Interviewer: Which surface of the target does the binder cover?

Designer: A largely helical patch of hydrophobic and acidic side chains on TusB, a sulfurtransferase complex subunit from Alkalimarinus. The binder is a nanobody. All structures and outcomes here are computed, with no experimental confirmation.

Interviewer: The target sequence is: MTTLHILNRSPKQPQPASQCARFYSNNDSVLLIEDAVYYATSATYQRLLNPFQLRKNQPTPTVYALVEDLEARGLASLIHSDIKPISYDQFVDLTVTHDKTSSWY

The starting nanobody, numbered sequentially rather than by an antibody scheme, is: QVQLVQSGGGLVQAGGSLRLSCAASVRISSILTMGWYRQAPGKQRELVADIFSSGKTNYADSGKGRFTISRDNAKNTVYLQMNRLKPEDTAVYYCHALVRGSRLELAWGQGTQVTVSS

Co-folded model of the target and the binder:
């Protein structure tokens, strides 16, 4: 049973990312869309990771970011090397390849 | 909220053709992508074809050369023409649309059964 966790709130509103980290399991994925793509920059990515690292047994999350949202915000050249940029069609494919999706507002 | 209404489908003999339709409730300028996935019994839903707002198309290898996706902008409708159908094309076909309104939204149609008999 795998979950695609979707975040759409910026790092200024960190509670959704904290809740996501509490429910994240092995083989899950995180997808950053809309303002959450601000987490994807090298300067800010540690703020996404912080709630995951509070638990020693929590794996490092697999993190995707929507390219179209990164480009709309001028962030595409600033992304952290561990972030996987994906297009609209790859977003649709991610929803199909996970057993369920959970959106954190 | 996007509503997708599918039509077409049914039973056809191998070598035959079907055309699937998918009508969207939103204006075409809001739609980023539309297309079809299919799901055979016991399998994961898989890509069949996509069409982007630019008009570019993308096809899975399983239907390449046999399937054609097209769009009628006036009707907010996308079509999948399926030719030279094979028994392995038997599946439920789901259309989808990715739309950007106030929020990014992915919508799915209700599904239509395609059955190809030998």
């Amino acid at each position: 049973m795998t979950t695609l966790h979707i975040l759409n709130r910026s790092p200024k509103q960190p509670q959704p990312a904290s809740q996501c980290a509490r429910f994240y399991s092995n083989n899950d994925s995180v997808l950053l869309i809309e303002d959450a793509v601000y987490y994807a920059t090298s300067a800010t990515y540690q703020r996404l990771l912080n709630p995951f690292q509070l638990r020693k047994n929590q794996p490092t999350p697999t993190v995707y970011a929507l390219v179209e949202d990164l480009e709309a915000r001028g962030l595409a050249s600033l992304i952290h090397s561990d972030i996987k940029p994906i297009s609209y069609d790859q977003f649709v494919d991610l929803t199909v390849t996970h057993d369920k999706t959970s959106s954190w507002y | 909220q996007v509503q997708l209404v599918q039509s077409g489908g049914g039973l056809v003999q191998a070598g035959g053709s079907l055309r699937l339709s998918c009508a969207a409730s939103v204006r075409i300028s809001s739609i980023l992508t539309m297309g079809w996935y299919r799901q055979a019994p016991g399998k994961q839903r898989e890509l069949v074809a996509d069409i982007f707002s630019s008009g570019k198309t993308n096809y899975a290898d399983s239907g390449k050369g046999r399937f054609t996706i097209s769009r009628d902008n006036a009707k907010n409708t996308v079509y999948l023409q399926m030719n030279r159908l094979k028994p392995e094309d038997t599946a439920v076909y789901y259309c989808h649309a990715l739309v950007r309104g106030s929020r990014l939204e992915l919508a799915w149609g209700q599904g239509t059964q395609v059955t190809v008999s030998s």

Each step mutates the parent, the best design so far. What does L32D in CDR1 do?

Designer: Predicted affinity is far lower. Leucine rests against target Y88, and with aspartate the nanobody cannot be placed reliably. Losing that hydrophobic contact may be the cause. The parent stays.

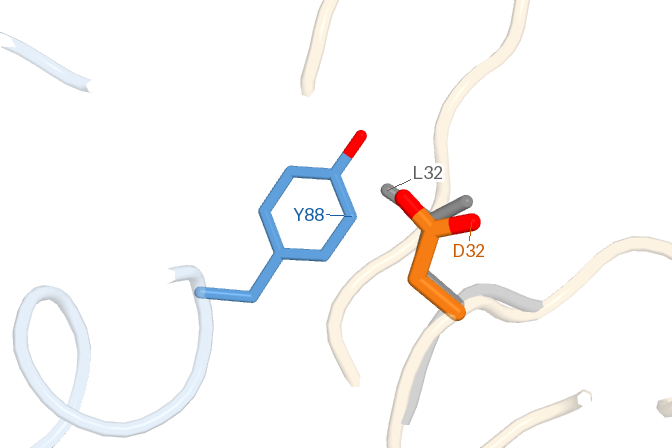
L32D overlaid on the parent's pose beside target Y88, with the old side chain gray, the new orange and the target blue. Only one of the repeated predictions is pictured each time, with dashes for its possible hydrogen bonds; the text follows the consensus of the predictions, so the two can differ.

Interviewer: And N58R, in CDR2?

Designer: It is predicted to boost binding. Asparagine only grazes target D89, whereas the longer, positive arginine lies against it and forms salt bridges to target D89 and D93. A close approach of like charges, binder D50 and target D89, also disappears. This becomes the parent.

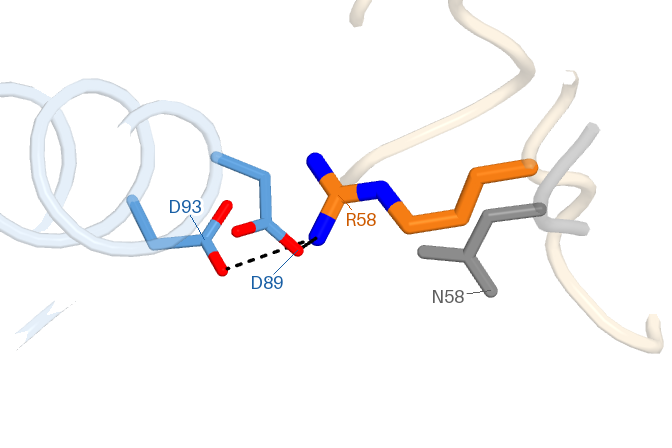
N58R with target D89 and D93.

Interviewer: What about L32F/R58F/S102T, across all three CDRs?

Designer: Predicted affinity is much lower, with no dependable pose. Phenylalanine cannot keep R58's salt bridges, a plausible cause, but the mutations beside target Y88 and E34 could contribute too.

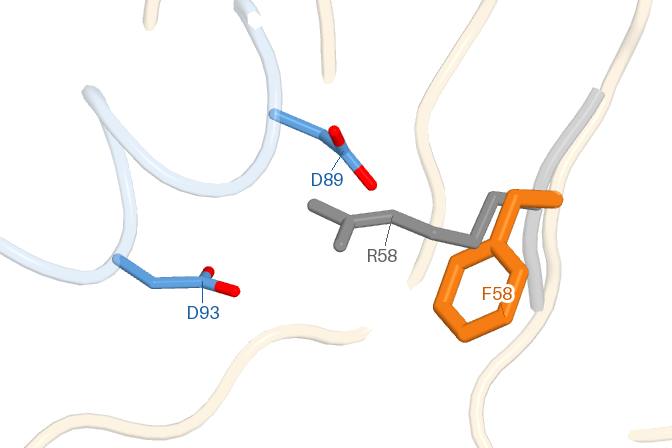
R58F overlaid on the parent's pose, with target D89 and D93.

Interviewer: How does T33L in CDR1 fare?

Designer: Predicted affinity is higher. Threonine hardly reaches target Y88 and V92, while leucine settles against target Y88 and D89, probably filling space the shorter side chain leaves open. It is carried forward with N58R.

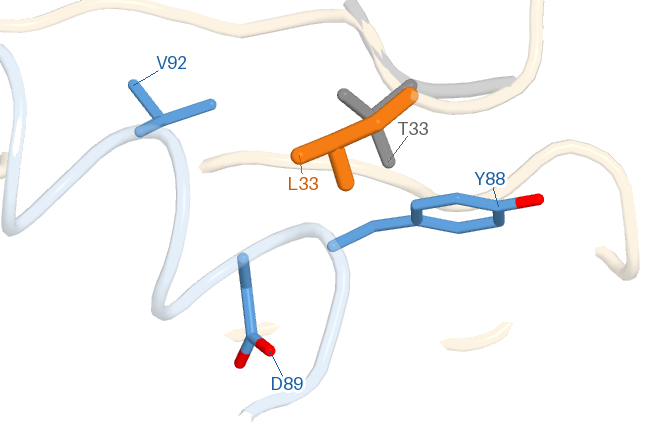
T33L with target Y88, D89 and V92.

Interviewer: What comes of R58F/L104I/L106Y?

Designer: It is predicted to diminish binding sharply, and the pose is uncertain. Besides removing R58's charge, it alters two CDR3 leucines: L104, against target I33 and F91, and L106, against target V92 and T95. Their shares of the loss cannot be separated.

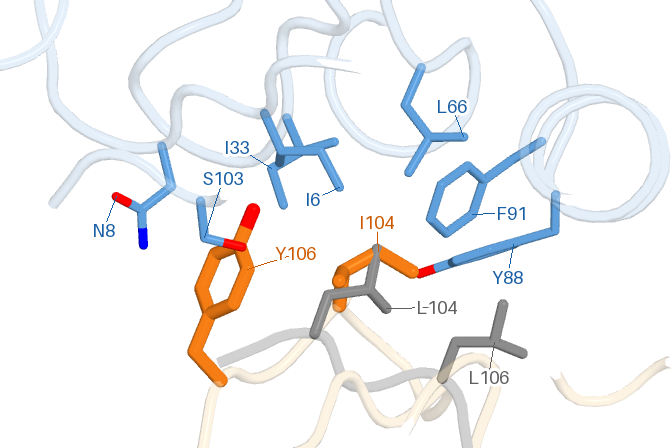
L104I/L106Y with target residues including I33, L66, Y88 and F91.

Interviewer: And L104V alone?

Designer: Predicted affinity is lower. Valine keeps the backbone hydrogen bond to target E34 and sits against target I33 and E34, but loses target F91. Leucine's extra reach seems to matter, so it stays.

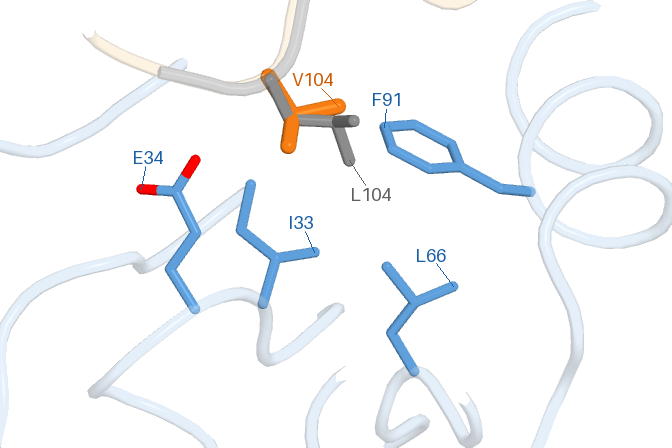
L104V with target I33, E34, L66 and F91.

Interviewer: What does F52W do in CDR2?

Designer: Predicted affinity is about the same. The larger ring extends from target D89 onto S87 and Y88, but binder D50 again approaches target D89. The effects may cancel, and the parent keeps phenylalanine.

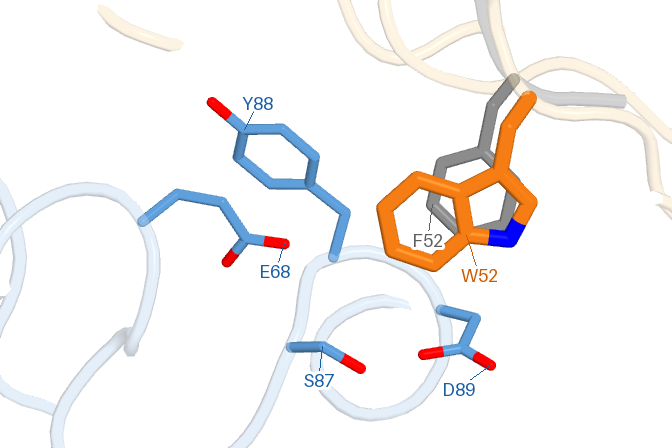
F52W with target E68, S87, Y88 and D89.

Interviewer: And R100Y, in CDR3?

Designer: That mutation is predicted to diminish binding. Arginine forms salt bridges with target E34 and D69 and a hydrogen bond with target Y88. Neutral tyrosine merely brushes the two acids, suggesting that this spot suits a positive charge.

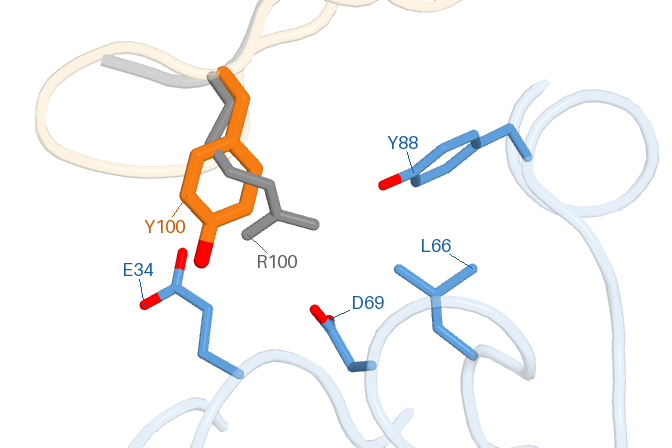
R100Y with target E34, L66, D69 and Y88.

Interviewer: What happens with I28D/S30R/L32D in CDR1?

Designer: Predicted affinity is higher, and all three join the parent. D32 lies against target Y88 and adds a hydrogen bond to it, R30 skims that residue, and D28 makes no stable contact. Binder F52 gains target Y88, and L98 takes over target V92 from L106, though R100 loses its bridge to target E34 and D50 nears target D89.

Interviewer: How does that square with L32D alone?

Designer: Aspartate's effect apparently depends on its surroundings. Here it has two new neighbours, plus L33 and R58, and no variant shows which makes the difference.

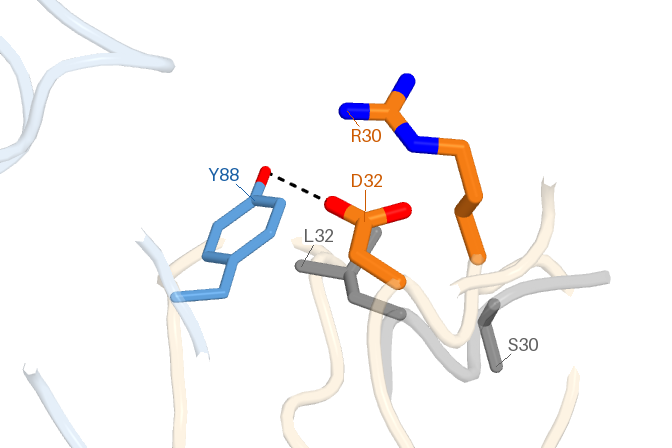
S30R/L32D with target Y88.

Interviewer: What about L106F in CDR3?

Designer: Predicted affinity is far lower. Both side chains lean on target T95, so the contacts do not explain the drop. Leucine stays.

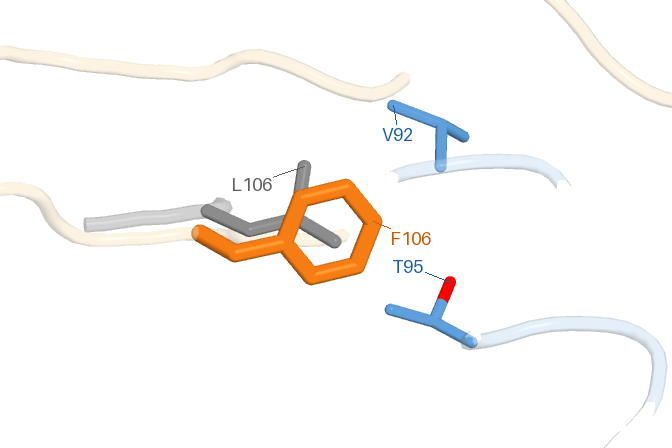
L106F with target V92 and T95.

Interviewer: How does R100Y fare on this parent?

Designer: Again, predicted affinity is lower. Tyrosine hydrogen-bonds to target D69, but that apparently cannot replace arginine's salt bridge there and its hydrogen bond to target Y88.

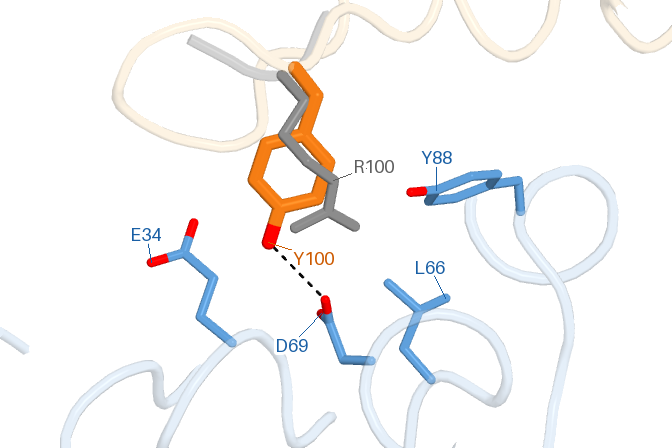
R100Y with target E34, L66, D69 and Y88.

Interviewer: And D50W/R58H/L104M, spanning CDR2 and CDR3?

Designer: This step is predicted to diminish binding greatly, leaving no trustworthy pose. It removes the acid near target D89, but inserts a bulky ring. Histidine, shorter and mostly neutral, is unlikely to keep R58's salt bridges, and methionine may disturb L104's fit against target E34, Y88 and F91. Any of these could be responsible.

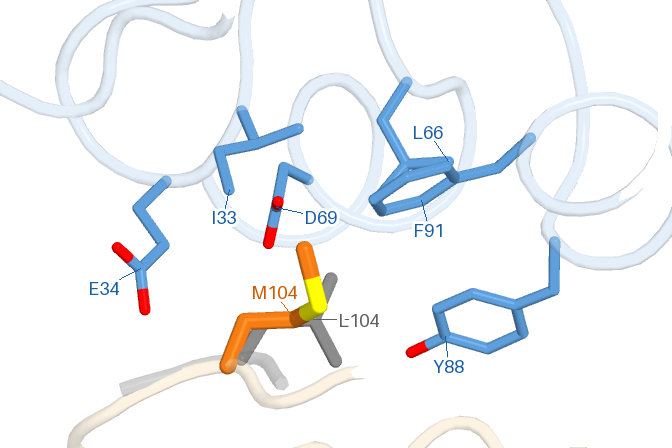
L104M overlaid on the parent's pose, with target residues including E34, Y88 and F91.

Interviewer: What does S102N in CDR3 do?

Designer: Predicted affinity is essentially unchanged. Serine and asparagine both make only glancing contact with target E34, and serine is kept.

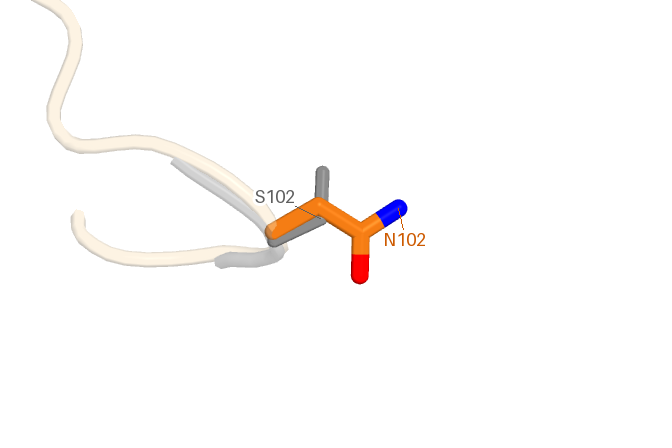
S102N, with no target residue near enough to draw.

Interviewer: And D32W, in CDR1?

Designer: Predicted affinity is lower. Tryptophan still rests on target Y88 but loses the hydrogen bond. That loss, or the added bulk, seems to outweigh contacts regained elsewhere, including R100's salt bridge to target E34 and R103's hydrogen bond to target Y105.

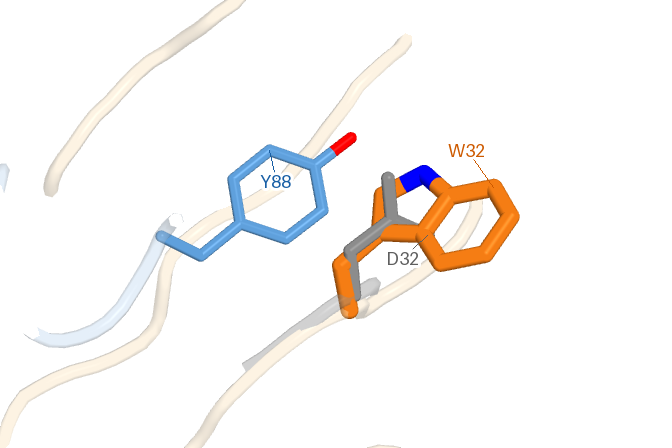
D32W with target Y88.

Interviewer: What follows from F52N/R58M/L106G?

Designer: Predicted affinity is much lower, and no clear binding pose emerges. The binder gives up a ring against target Y88 and D89, the charge facing target D89 and D93, and a side chain on target T95. No single mutation can be blamed.

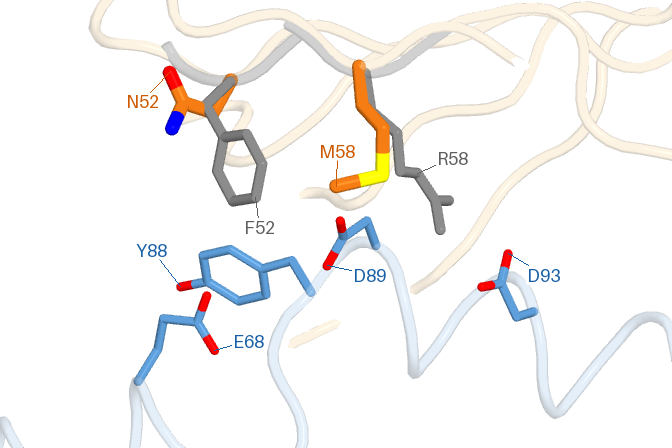
F52N/R58M overlaid on the parent's pose, with target E68, Y88, D89 and D93.

Interviewer: And S102V?

Designer: Predicted affinity holds about level. Valine, like serine, scarcely meets target E34, and framework R45 loses its contact with target V96 at no evident cost. The parent stays.

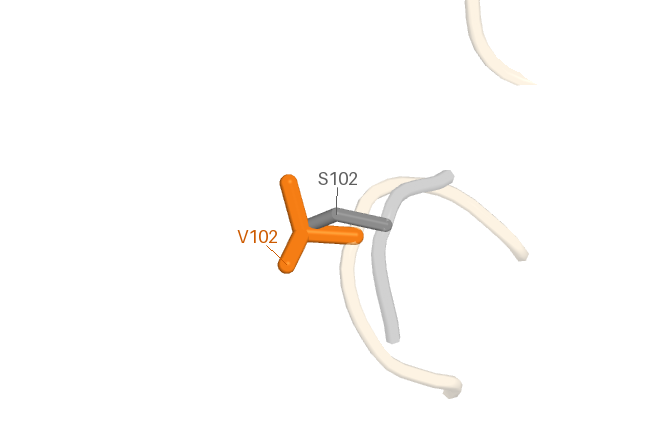
S102V, with no target residue within drawing range.

Interviewer: Which design is best overall?

Designer: The one carrying I28D/S30R/L32D/T33L/N58R, with a confidently modelled interface and far higher predicted affinity than the start. Its sequence is: QVQLVQSGGGLVQAGGSLRLSCAASVRDSRIDLMGWYRQAPGKQRELVADIFSSGKTRYADSGKGRFTISRDNAKNTVYLQMNRLKPEDTAVYYCHALVRGSRLELAWGQGTQVTVSS

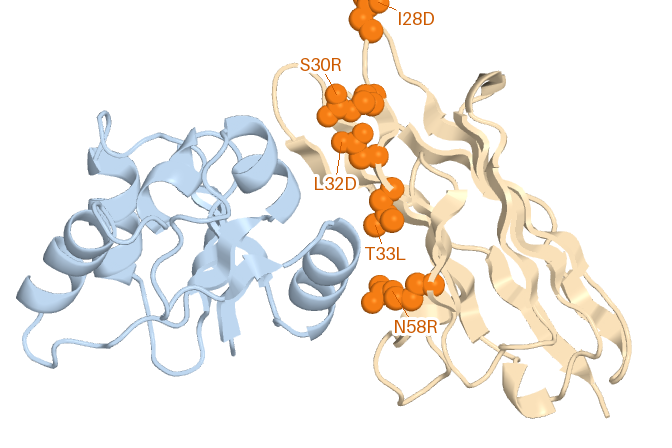
The final complex, with the target pale blue, the binder pale orange and the mutated side chains as orange spheres.

Interviewer: So what does this target want from a binder?

Designer: The predictions favor long, positive side chains facing its acids: R58 for target D89 and D93, and R100 for target D69. They also favor surrounding target Y88 with hydrophobic L33, F52, L98 and L104, with the last two reaching target F91 as well. D32 adds a hydrogen bond to target Y88, but is favored only alongside other mutations. Framework Y37 and W108 cover target V92 and V96, though no step tests them.

Binder position 102 tolerates asparagine or valine, and 52 accepts tryptophan, without predicted gain. The predictions argue against tyrosine at 100, the shorter valine at 104, and bulky aromatics at 32 or 106. Every combination that replaces R58 also fares far worse, although none isolates that loss.